# Side-chain substitutions in a minibinder against TrkA

An aspartate on a loop of TrkA, a potassium transporter protein from Pseudomonadota, met both interface helices of a 94-residue minibinder. It placed a negative charge beside an otherwise largely nonpolar patch of methionine, phenylalanine and proline. All structures and binding effects described here were predicted by computation, not measured in experiments.

Target sequence: MKIVLFGATGDVGTATLHEAIKRGHSVTAIARNIDKLAHMPGEVARESLDVLTNPERITALMAEHDVAISALRPITGSESLLVDLSKVLLDAARKTKTPIYLTGGAATLKLANDSGHTVLTAPDFLPDAVRPIAEACAKQDALFDQYDDVQWTCLRPPAMLFQGSLTGQYVRGTDTLVPDHDGMARISFADFGYAMVDLIEAGNGGQQRLTVGYQNKAAA

Starting binder: GDYTVEDLKKIVADITDEQLKKYPYLTPEEKKRVKEFLAGMFYHAHIQPFRNAPAIPEKEGEKIKEKAKEVLPEWVRQLAQLVKYHDGLSGDHN

Here is the predicted structure of the unmutated complex.
């Protein structure tokens, strides 16, 4: 498939890029960081671009590709830009009818217990320092309901993304965290990118919220 | 004897603090984020079912304590690496 990948130089973007290339997809990598783009493999088309200030170019890029992926994540102190970035991409996807797959956040996922809380609402759970990005992710999640005419899929990572091995052995969920055997809802960046490319290849028809984690083998 | 929820929270906090000593490259604020996150995650995974119990039977408290000893060293290692060298807990506008 011809893939346009936004946020290609971050940890999620890099993992998704490498997996898509490995599976033989054609990738156009979009990011702001010129130096990181320059180090990408030669077969990767690349463009340094600010999504917020170039909506017409984003639309043209989406029209030229089979599918769009967002791995965009604002820096600390600018978390509210997540909604603005997502609007630019969703508006472009609406105009072009391009299926879009977005990385979300864990904020709106229910805890895997009987508390009735989400990650965001649970008392004494999120550190204060991460509340701004968690709130931005919750607003991004709510934004998708305004795009009932777009084939969007939101893949929400678990509570912890970490640098770890590609195993290809993840479990899919919908609206509840997927804790592993140790009780941690986590996934490696490599396996998250693997799961993202699986979703794109499956072509799910859009308007879905999903999550991933590792199997709890002790629950058997 | 029996445990309270607060006893188990303290055990988790003490183990996490001991493990964080292994990561002197982290700032005090970075260590605080790791400690707070792991306290919340461990509580909601392993302690929360007992939230309304006035006392947690010794057998159940020991199981939770042993789970904390088992999992927290690796959780601290993974999160310390993430906090210092990657954008897993901090954003990157790409």
């Amino acid at each position: 498939m011809k893939i346009v990948l936004f946020g290609a130089t971050g940890d999620v973007g890099t993992a998704t890029l490498h997996e898509a290339i490995k599976r033989g997809h054609s990738v156009t990598a979009i990011a702001r960081n010129i130096d990181k783009l320059a180090h990408m493999p030669g077969e990767v088309a690349r463009e340094s671009l600010d999504v917020l200030t170039n909506p017409e170019r984003i639309t043209a890029l989406m029209a030229e590709h089979d599918v769009a992926i967002s791995a965009l994540r604002p820096i600390t102190g600018s978390e509210s830009l997540l909604v603005d970035l997502s609007k630019v991409l969703l508006d472009a996807a609406r105009k072009t009818k391009t299926p879009i797959y977005l990385t979300g956040g864990a904020a709106t996922l229910k805890l895997a217990n009987d508390s009735g809380h989400t990650v965001l609402t649970a008392p004494d759970f999120l550190p204060d320092a991460v509340r701004p990005i968690a709130e931005a992710c919750a607003k991004q999640d709510a934004l998708f309901d305004q795009y009932d005419d777009v084939q969007w899929t939101c893949l929400r990572p678990p509570a912890m993304l970490f640098q770890g091995s590609l195993t290809g052995q993840y479990v899919r969920g919908t609206d509840t965290l997927v804790p592993d055997h140790d009780g941690m809802a986590r996934i490696s960046f490599a396996d998250f990118g693997y799961a993202m490319v699986d979703l794109i290849e499956a072509g799910n028809g859009g308007q879905q919220r999903l999550t991933v984690g590792y199997q709890n083998k002790a629950a058997a | 004897g029996d445990y309270t929820v607060e006893d188990l929270k303290k055990i988790v906090a003490d183990i996490t603090d001991e493990q964080l000593k292994k990561y002197p490259y982290l700032t005090p604020e970075e260590k605080k984020r790791v400690k707070e996150f792991l306290a919340g995650m461990f509580y909601h995974a392993h302690i929360q079912p007992f939230r309304n119990a006035p006392a947690i039977p010794e057998k159940e408290g020991e199981k939770i304590k042993e789970k904390a000893k088992e999992v927290l060293p690796e959780w601290v290692r993974q999160l310390a690496q993430l906090v210092k060298y990657h954008d897993g807990l901090s954003g990157d506008h790409n």

The binder's second helix ran from target Pro127 and Phe125 toward that aspartate, Asp182. Its third helix crossed target Met160 and Phe162, and its tail reached target Arg32 and Arg73. Each candidate carried substitutions in the binder and was compared with the best design so far, from which it was made.

## Leucine 82 to serine

Changing leucine 82 to serine was predicted to stabilize the complex greatly. On the third helix, leucine had rested against target Phe189, whereas serine hydrogen-bonded to the backbone of target Gln163. A small polar group probably suited this accessible backbone better, and Ser82 was carried forward.

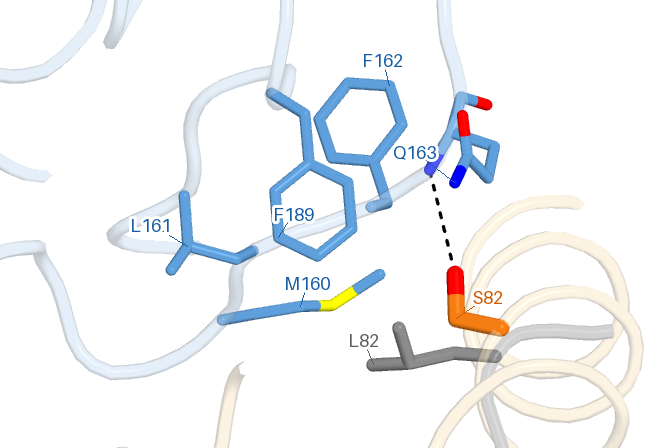
Leucine 82 (old side chain, gray) to serine (new, orange), with target residues including Phe162, Gln163 and Phe189 in blue. In every panel, a dashed line is a polar contact in that particular model; the text follows the consensus of the predictions, so the two can differ.

## Histidine 46 to tyrosine, glutamine 78 to asparagine, histidine 93 to phenylalanine

This candidate was a poorer predicted binder and was dropped. Tyr46 and Asn78 preserved hydrogen bonds to target Asp182 and Arg186, respectively, and Phe93 extended the tail's packing to target Pro74 and Ile75. The shorter Asn78 no longer lay against Arg186, one possible cost.

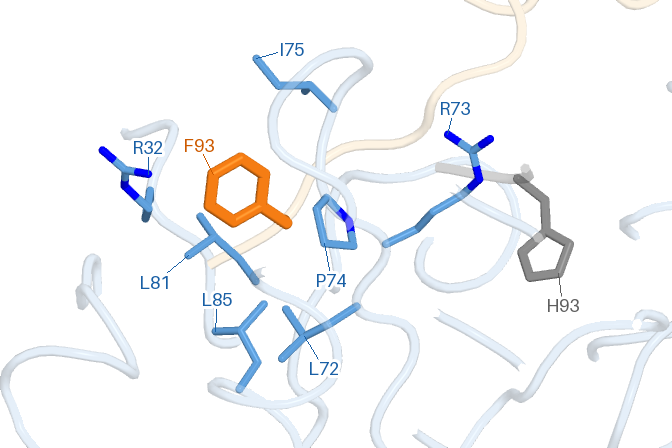
Histidine 93 to phenylalanine near target Arg73, Pro74 and Ile75, with the old binder overlaid on the new pose.

## Arginine 33 to valine, tryptophan 75 to histidine, aspartate 92 to methionine

These substitutions were predicted to destabilize the complex severely and were discarded. Met92 reached target Leu72, but Val33 only grazed target Pro127 and Ala129, where arginine had packed, and His75 lost target Gly183. The binder also shifted, giving up hydrogen bonds to target Asn113 and Asp114.

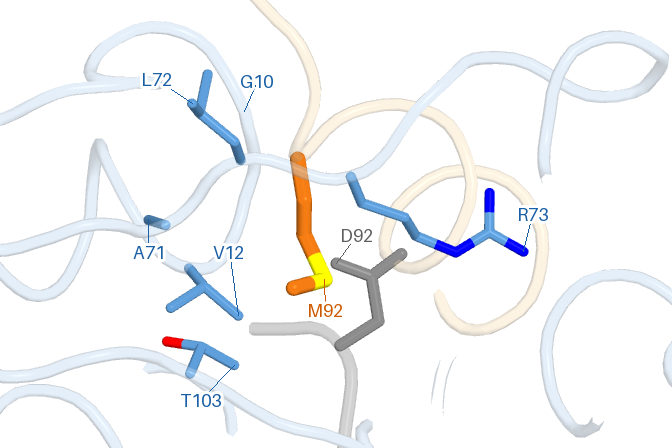
Aspartate 92 to methionine near target Val12, Leu72 and Arg73, with the old binder overlaid on the new pose.

## Histidine 44 to glutamate, tryptophan 75 to histidine, glutamine 78 to aspartate

A poorer predicted binder resulted, and none of these changes was kept. Glu44 added a hydrogen bond to target Asn113, and Asp78 formed a salt bridge with target Arg186 but left target Met160. Binder Phe37 lost target Phe125 and Met184, so the polar gains may not have repaid the lost packing.

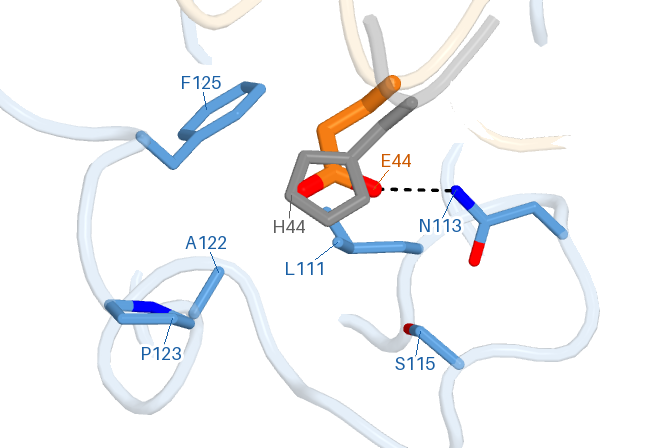
Histidine 44 to glutamate beside target Leu111, Asn113 and Phe125.

## Histidine 44 to leucine, glutamine 78 to leucine, histidine 93 to tyrosine

The combination was predicted to destabilize the complex and was set aside. In a shifted pose, Tyr93 settled against target Arg32 and nearby leucines and hydrogen-bonded to target Asp50. Both new binder leucines preserved the packing of their predecessors, but the hydrogen bonds to target Asn113 and Arg186 disappeared, perhaps outweighing the tail's gains.

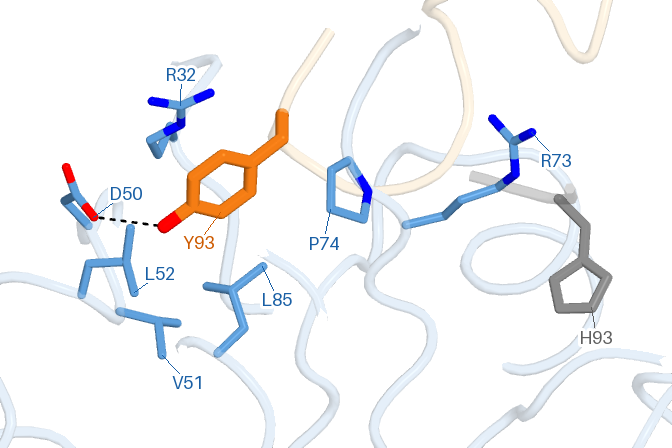
Histidine 93 to tyrosine near target Arg32, Asp50 and Leu52, with the old binder overlaid on the new pose.

## Histidine 86 to methionine

Predicted binding was essentially unchanged by histidine 86 to methionine, so histidine stayed. Methionine gave up a hydrogen bond to target Asp11 and contact with target Phe189, while binder His93 regained a backbone hydrogen bond to target Arg73. The lost contacts were apparently dispensable or compensated.

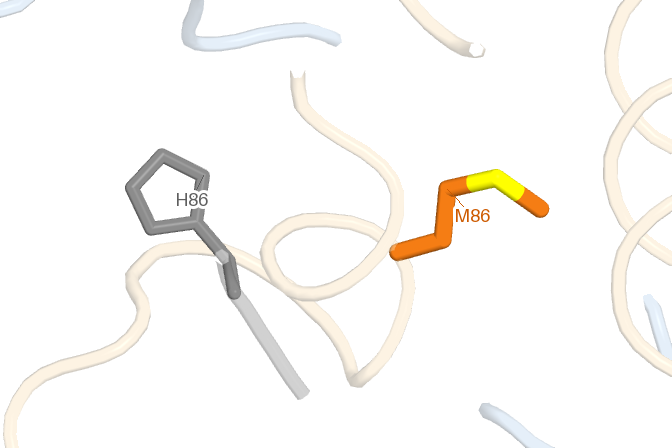
Histidine 86 to methionine, with the old binder overlaid on the new pose and no target residue near enough to draw.

## Methionine 41 to isoleucine, glutamate 74 to tyrosine, histidine 86 to tyrosine

Together these made a poorer predicted binder, which was not retained. Ile41 still touched target Phe125 and Met184, but neither tyrosine found a firm partner. The binder moved and its Phe37 lost those same target residues, suggesting a looser fit over the nonpolar patch.

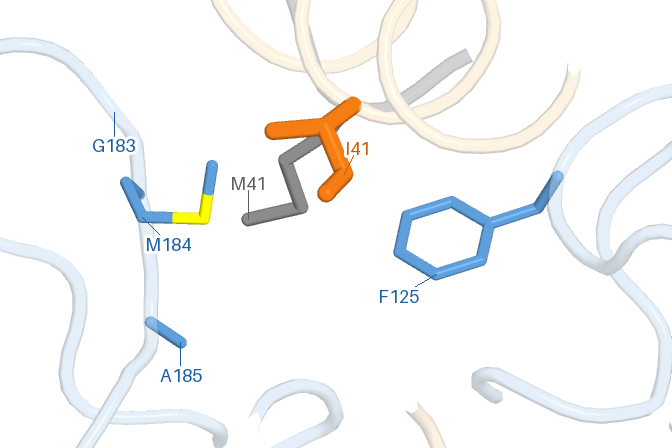
Methionine 41 to isoleucine beside target Phe125 and Met184.

## Phenylalanine 37 to leucine, valine 71 to asparagine, tryptophan 75 to arginine

A large destabilization was predicted, and the candidate was rejected. Phe37 had spanned target Phe125, Pro127, Ala159, Met160 and Met184, but in the altered pose leucine reached only Pro127. Asn71 stayed against target Asp182. Arg75 formed salt bridges with target Asp180 and Asp182 yet approached the target's positive Arg186. Lost packing and repulsion may both have contributed.

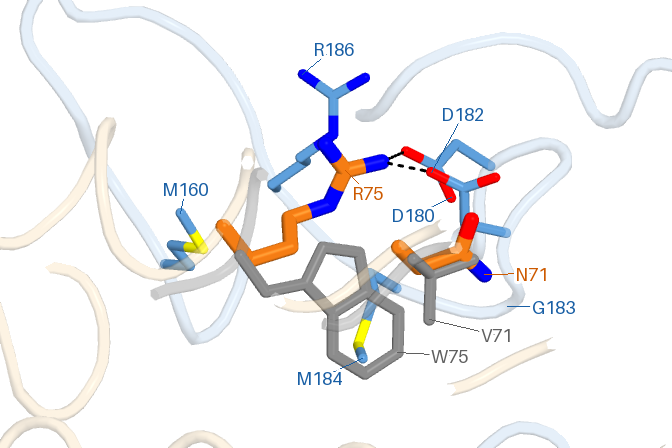
Tryptophan 75 to arginine and valine 71 to asparagine near target Asp180, Asp182 and Arg186.

## Glutamine 48 to tyrosine, aspartate 87 to methionine, histidine 93 to tyrosine

This candidate was a better predicted binder and became the best design so far. As the pose shifted, loop residue Tyr48 lay against target Asn113 and Ser115, without glutamine's hydrogen bond to target Asp114. Met87 bonded through its backbone to target Thr76, the aspartate's former partner.

Where histidine had touched only target Arg73, Tyr93 packed against target Arg32, Leu52, Leu81 and Leu85 and hydrogen-bonded to Asp50. A ring with a polar tip plausibly suited this mixed surface, although Tyr93 had also appeared in a poorer candidate and could not be credited alone.

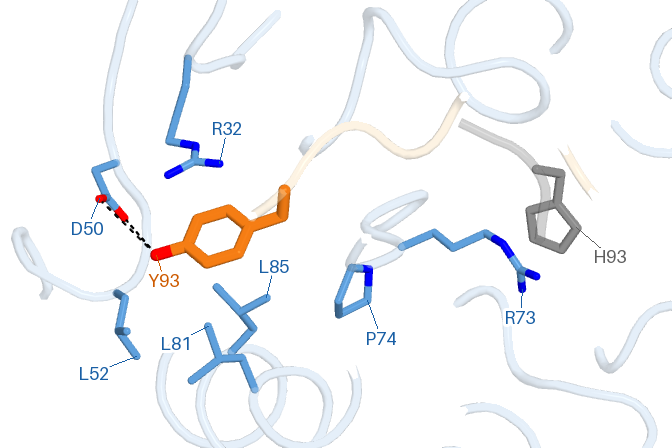
Histidine 93 to tyrosine among target Arg32, Asp50, Leu52 and Leu85, with the old binder overlaid on the new pose.

## Tyrosine 48 to serine

On its own, tyrosine 48 to serine was predicted to destabilize the complex sharply. Serine scarcely reached target Asn113 and lost target Ser115. Since both side chains carry a hydroxyl, the ring's reach and surface probably mattered most, and Tyr48 remained.

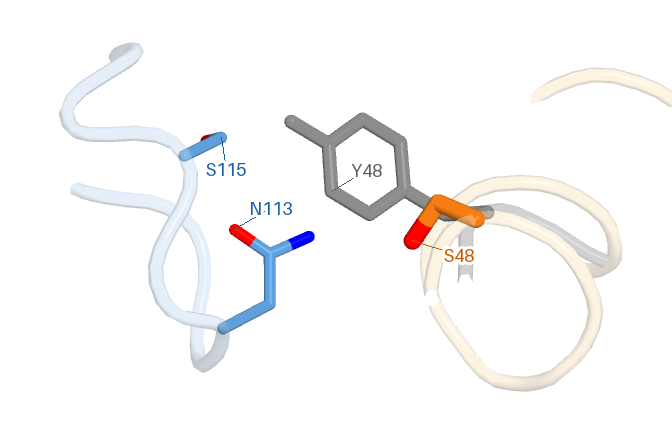
Tyrosine 48 to serine beside target Asn113 and Ser115.

## Glutamine 78 to tyrosine, leucine 79 to tryptophan, serine 90 to histidine

These larger side chains gave a poorer predicted binder and were not adopted. Tyr78 reproduced glutamine's contacts, and Trp79 engaged target Met160 more fully than leucine had. His90, however, lost serine's hydrogen bond to target Asp11, and binder Phe37 exchanged target Ala159 for Val130. The responsible substitution remained uncertain.

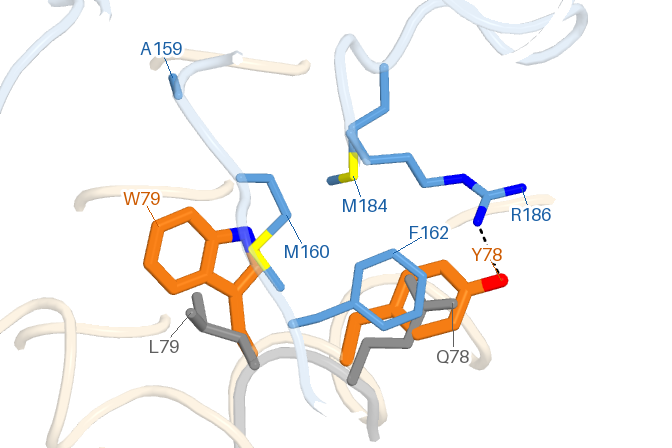
Glutamine 78 to tyrosine and leucine 79 to tryptophan near target Met160, Phe162 and Arg186.

## Tyrosine 85 to lysine

Changing tyrosine 85 to lysine was predicted to destabilize the complex, so tyrosine was kept. From the third helix, it had contacted target Asp11, Arg73, Leu161 and Phe189 and hydrogen-bonded to Arg73. The binder shifted, and lysine held only Asp11, with a salt bridge that apparently could not replace the ring's broad contact.

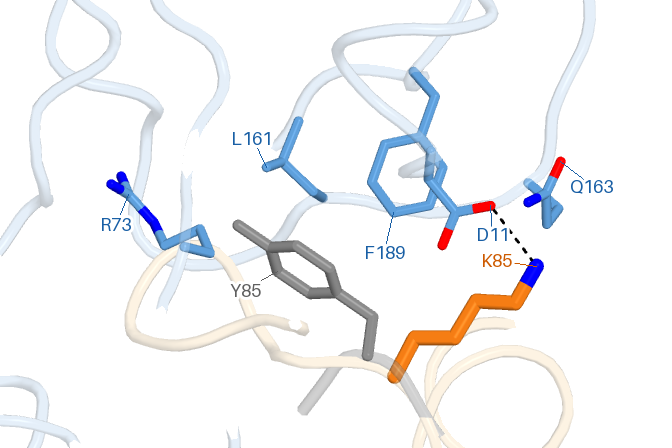
Tyrosine 85 to lysine among target Asp11, Arg73, Leu161 and Phe189.

## Leucine 38 to methionine, alanine 45 to arginine, glutamate 70 to phenylalanine

The result was a much poorer predicted binder, which went no further. None of the new side chains held a steady target contact. Removing Glu70 eliminated a like charge near target Asp182, but Ala45's fit against target Gly183 was lost, possibly because that close approach left little room for arginine.

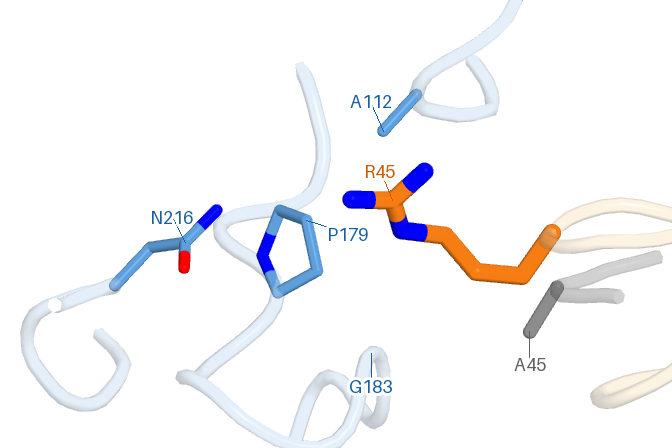
Alanine 45 to arginine near target Ala112, Pro179 and Gly183.

## Arginine 33 to valine, histidine 44 to tyrosine, histidine 46 to tyrosine

These second-helix substitutions were predicted to stabilize the complex and were all carried forward. Tyr44 kept histidine's contacts with target Leu111 and Phe125 and its hydrogen bond to the target's Pro123 backbone. It lost the bond to target Asn113 but added packing against Ala122 and Pro123. Val33 retained target Pro127 but not Val130, and Tyr46 still bonded to target Asp182. The larger ring at position 44 was a plausible, though unisolated, source of the gain.

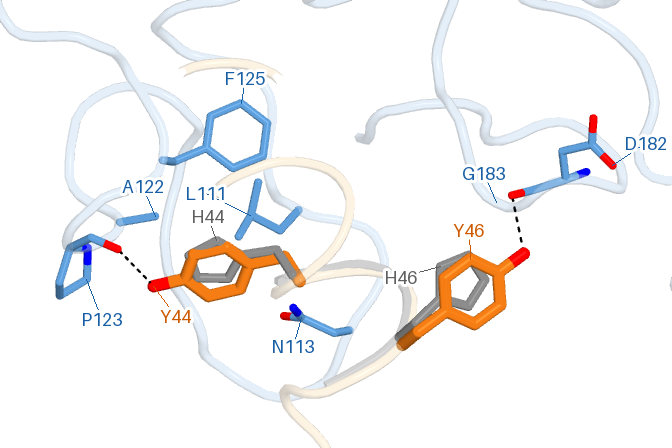
Histidines 44 and 46 to tyrosine near target Leu111, Pro123, Phe125 and Asp182.

## Methionine 41 to leucine

Methionine 41 to leucine left predicted stability about the same, and methionine stayed. Leucine kept target Phe125 and Met184 but lost Ala159 and Met160, the latter now touched by binder Leu79. Either nonpolar side chain seemed adequate.

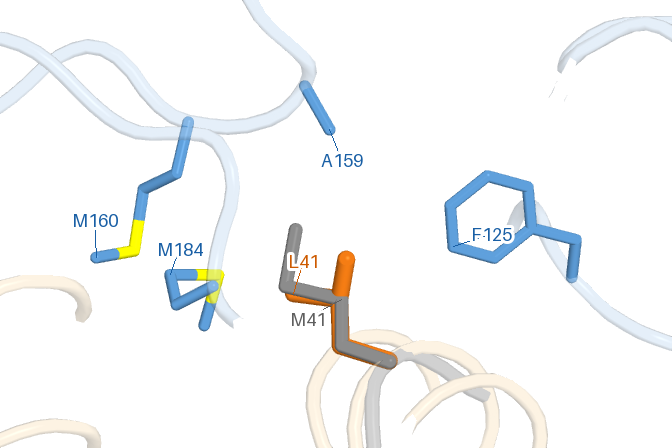
Methionine 41 to leucine among target Phe125, Ala159, Met160 and Met184.

## Tyrosine 46 to histidine

Returning tyrosine 46 to histidine gave a comparable predicted binder, and tyrosine was retained. Both hydrogen-bonded to the backbone of target Asp182. The earlier gain therefore probably came from position 44, position 33 or both.

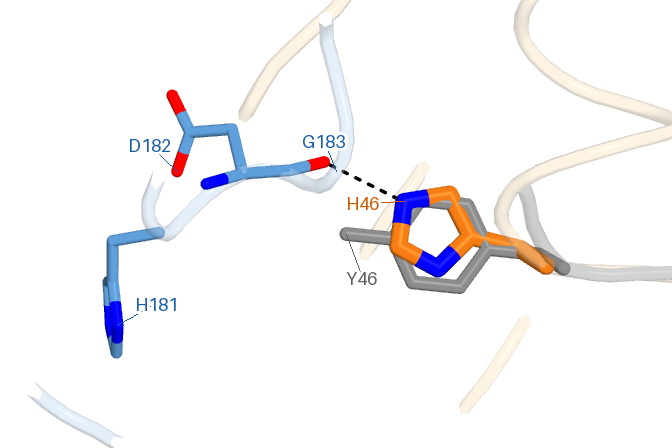
Tyrosine 46 to histidine beside target His181, Asp182 and Gly183.

## The resulting design and the preferences of TrkA

The best design overall carried Val33, Tyr44, Tyr46, Tyr48, Ser82, Met87 and Tyr93. It was a far better predicted binder than the start, with a confidently modelled interface.

Final binder: GDYTVEDLKKIVADITDEQLKKYPYLTPEEKKVVKEFLAGMFYYAYIYPFRNAPAIPEKEGEKIKEKAKEVLPEWVRQLAQSVKYHMGLSGDYN

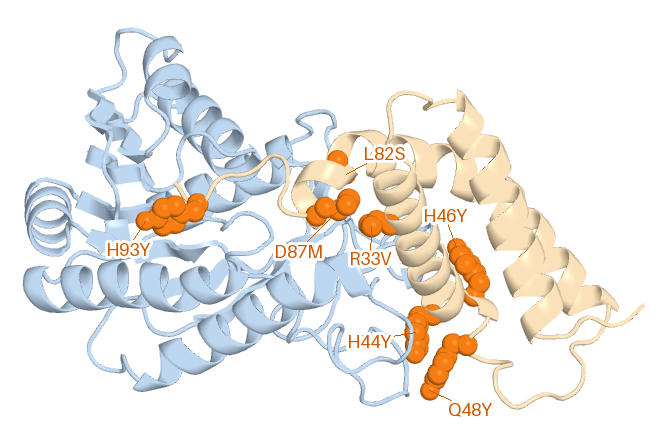
The final complex, with the target pale blue, the binder pale orange and side chains that differ from the start as orange spheres.

The predictions most clearly favored a small polar residue at binder position 82, able to bond to the target backbone around Leu161 to Gln163, and tyrosines at binder positions 48 and 85. Single substitutions supported each preference. Combined substitutions pointed less certainly to phenylalanine at 37 over the nonpolar patch, tyrosines at 44 and 93, a small residue at 45, tryptophan at 75 against target Asp182 and Met184, and glutamine at 78 against target Arg186.

Other binder positions were more tolerant: 41 accepted methionine or leucine, 46 histidine or tyrosine, and 86 histidine or methionine. The predictions disfavored shrinking the aromatic side chains that carried the interface, exchanging them for salt bridges, and adding bulk that found no partner. They favored broad ring packing, combined with hydrogen bonds to the target's accessible backbone.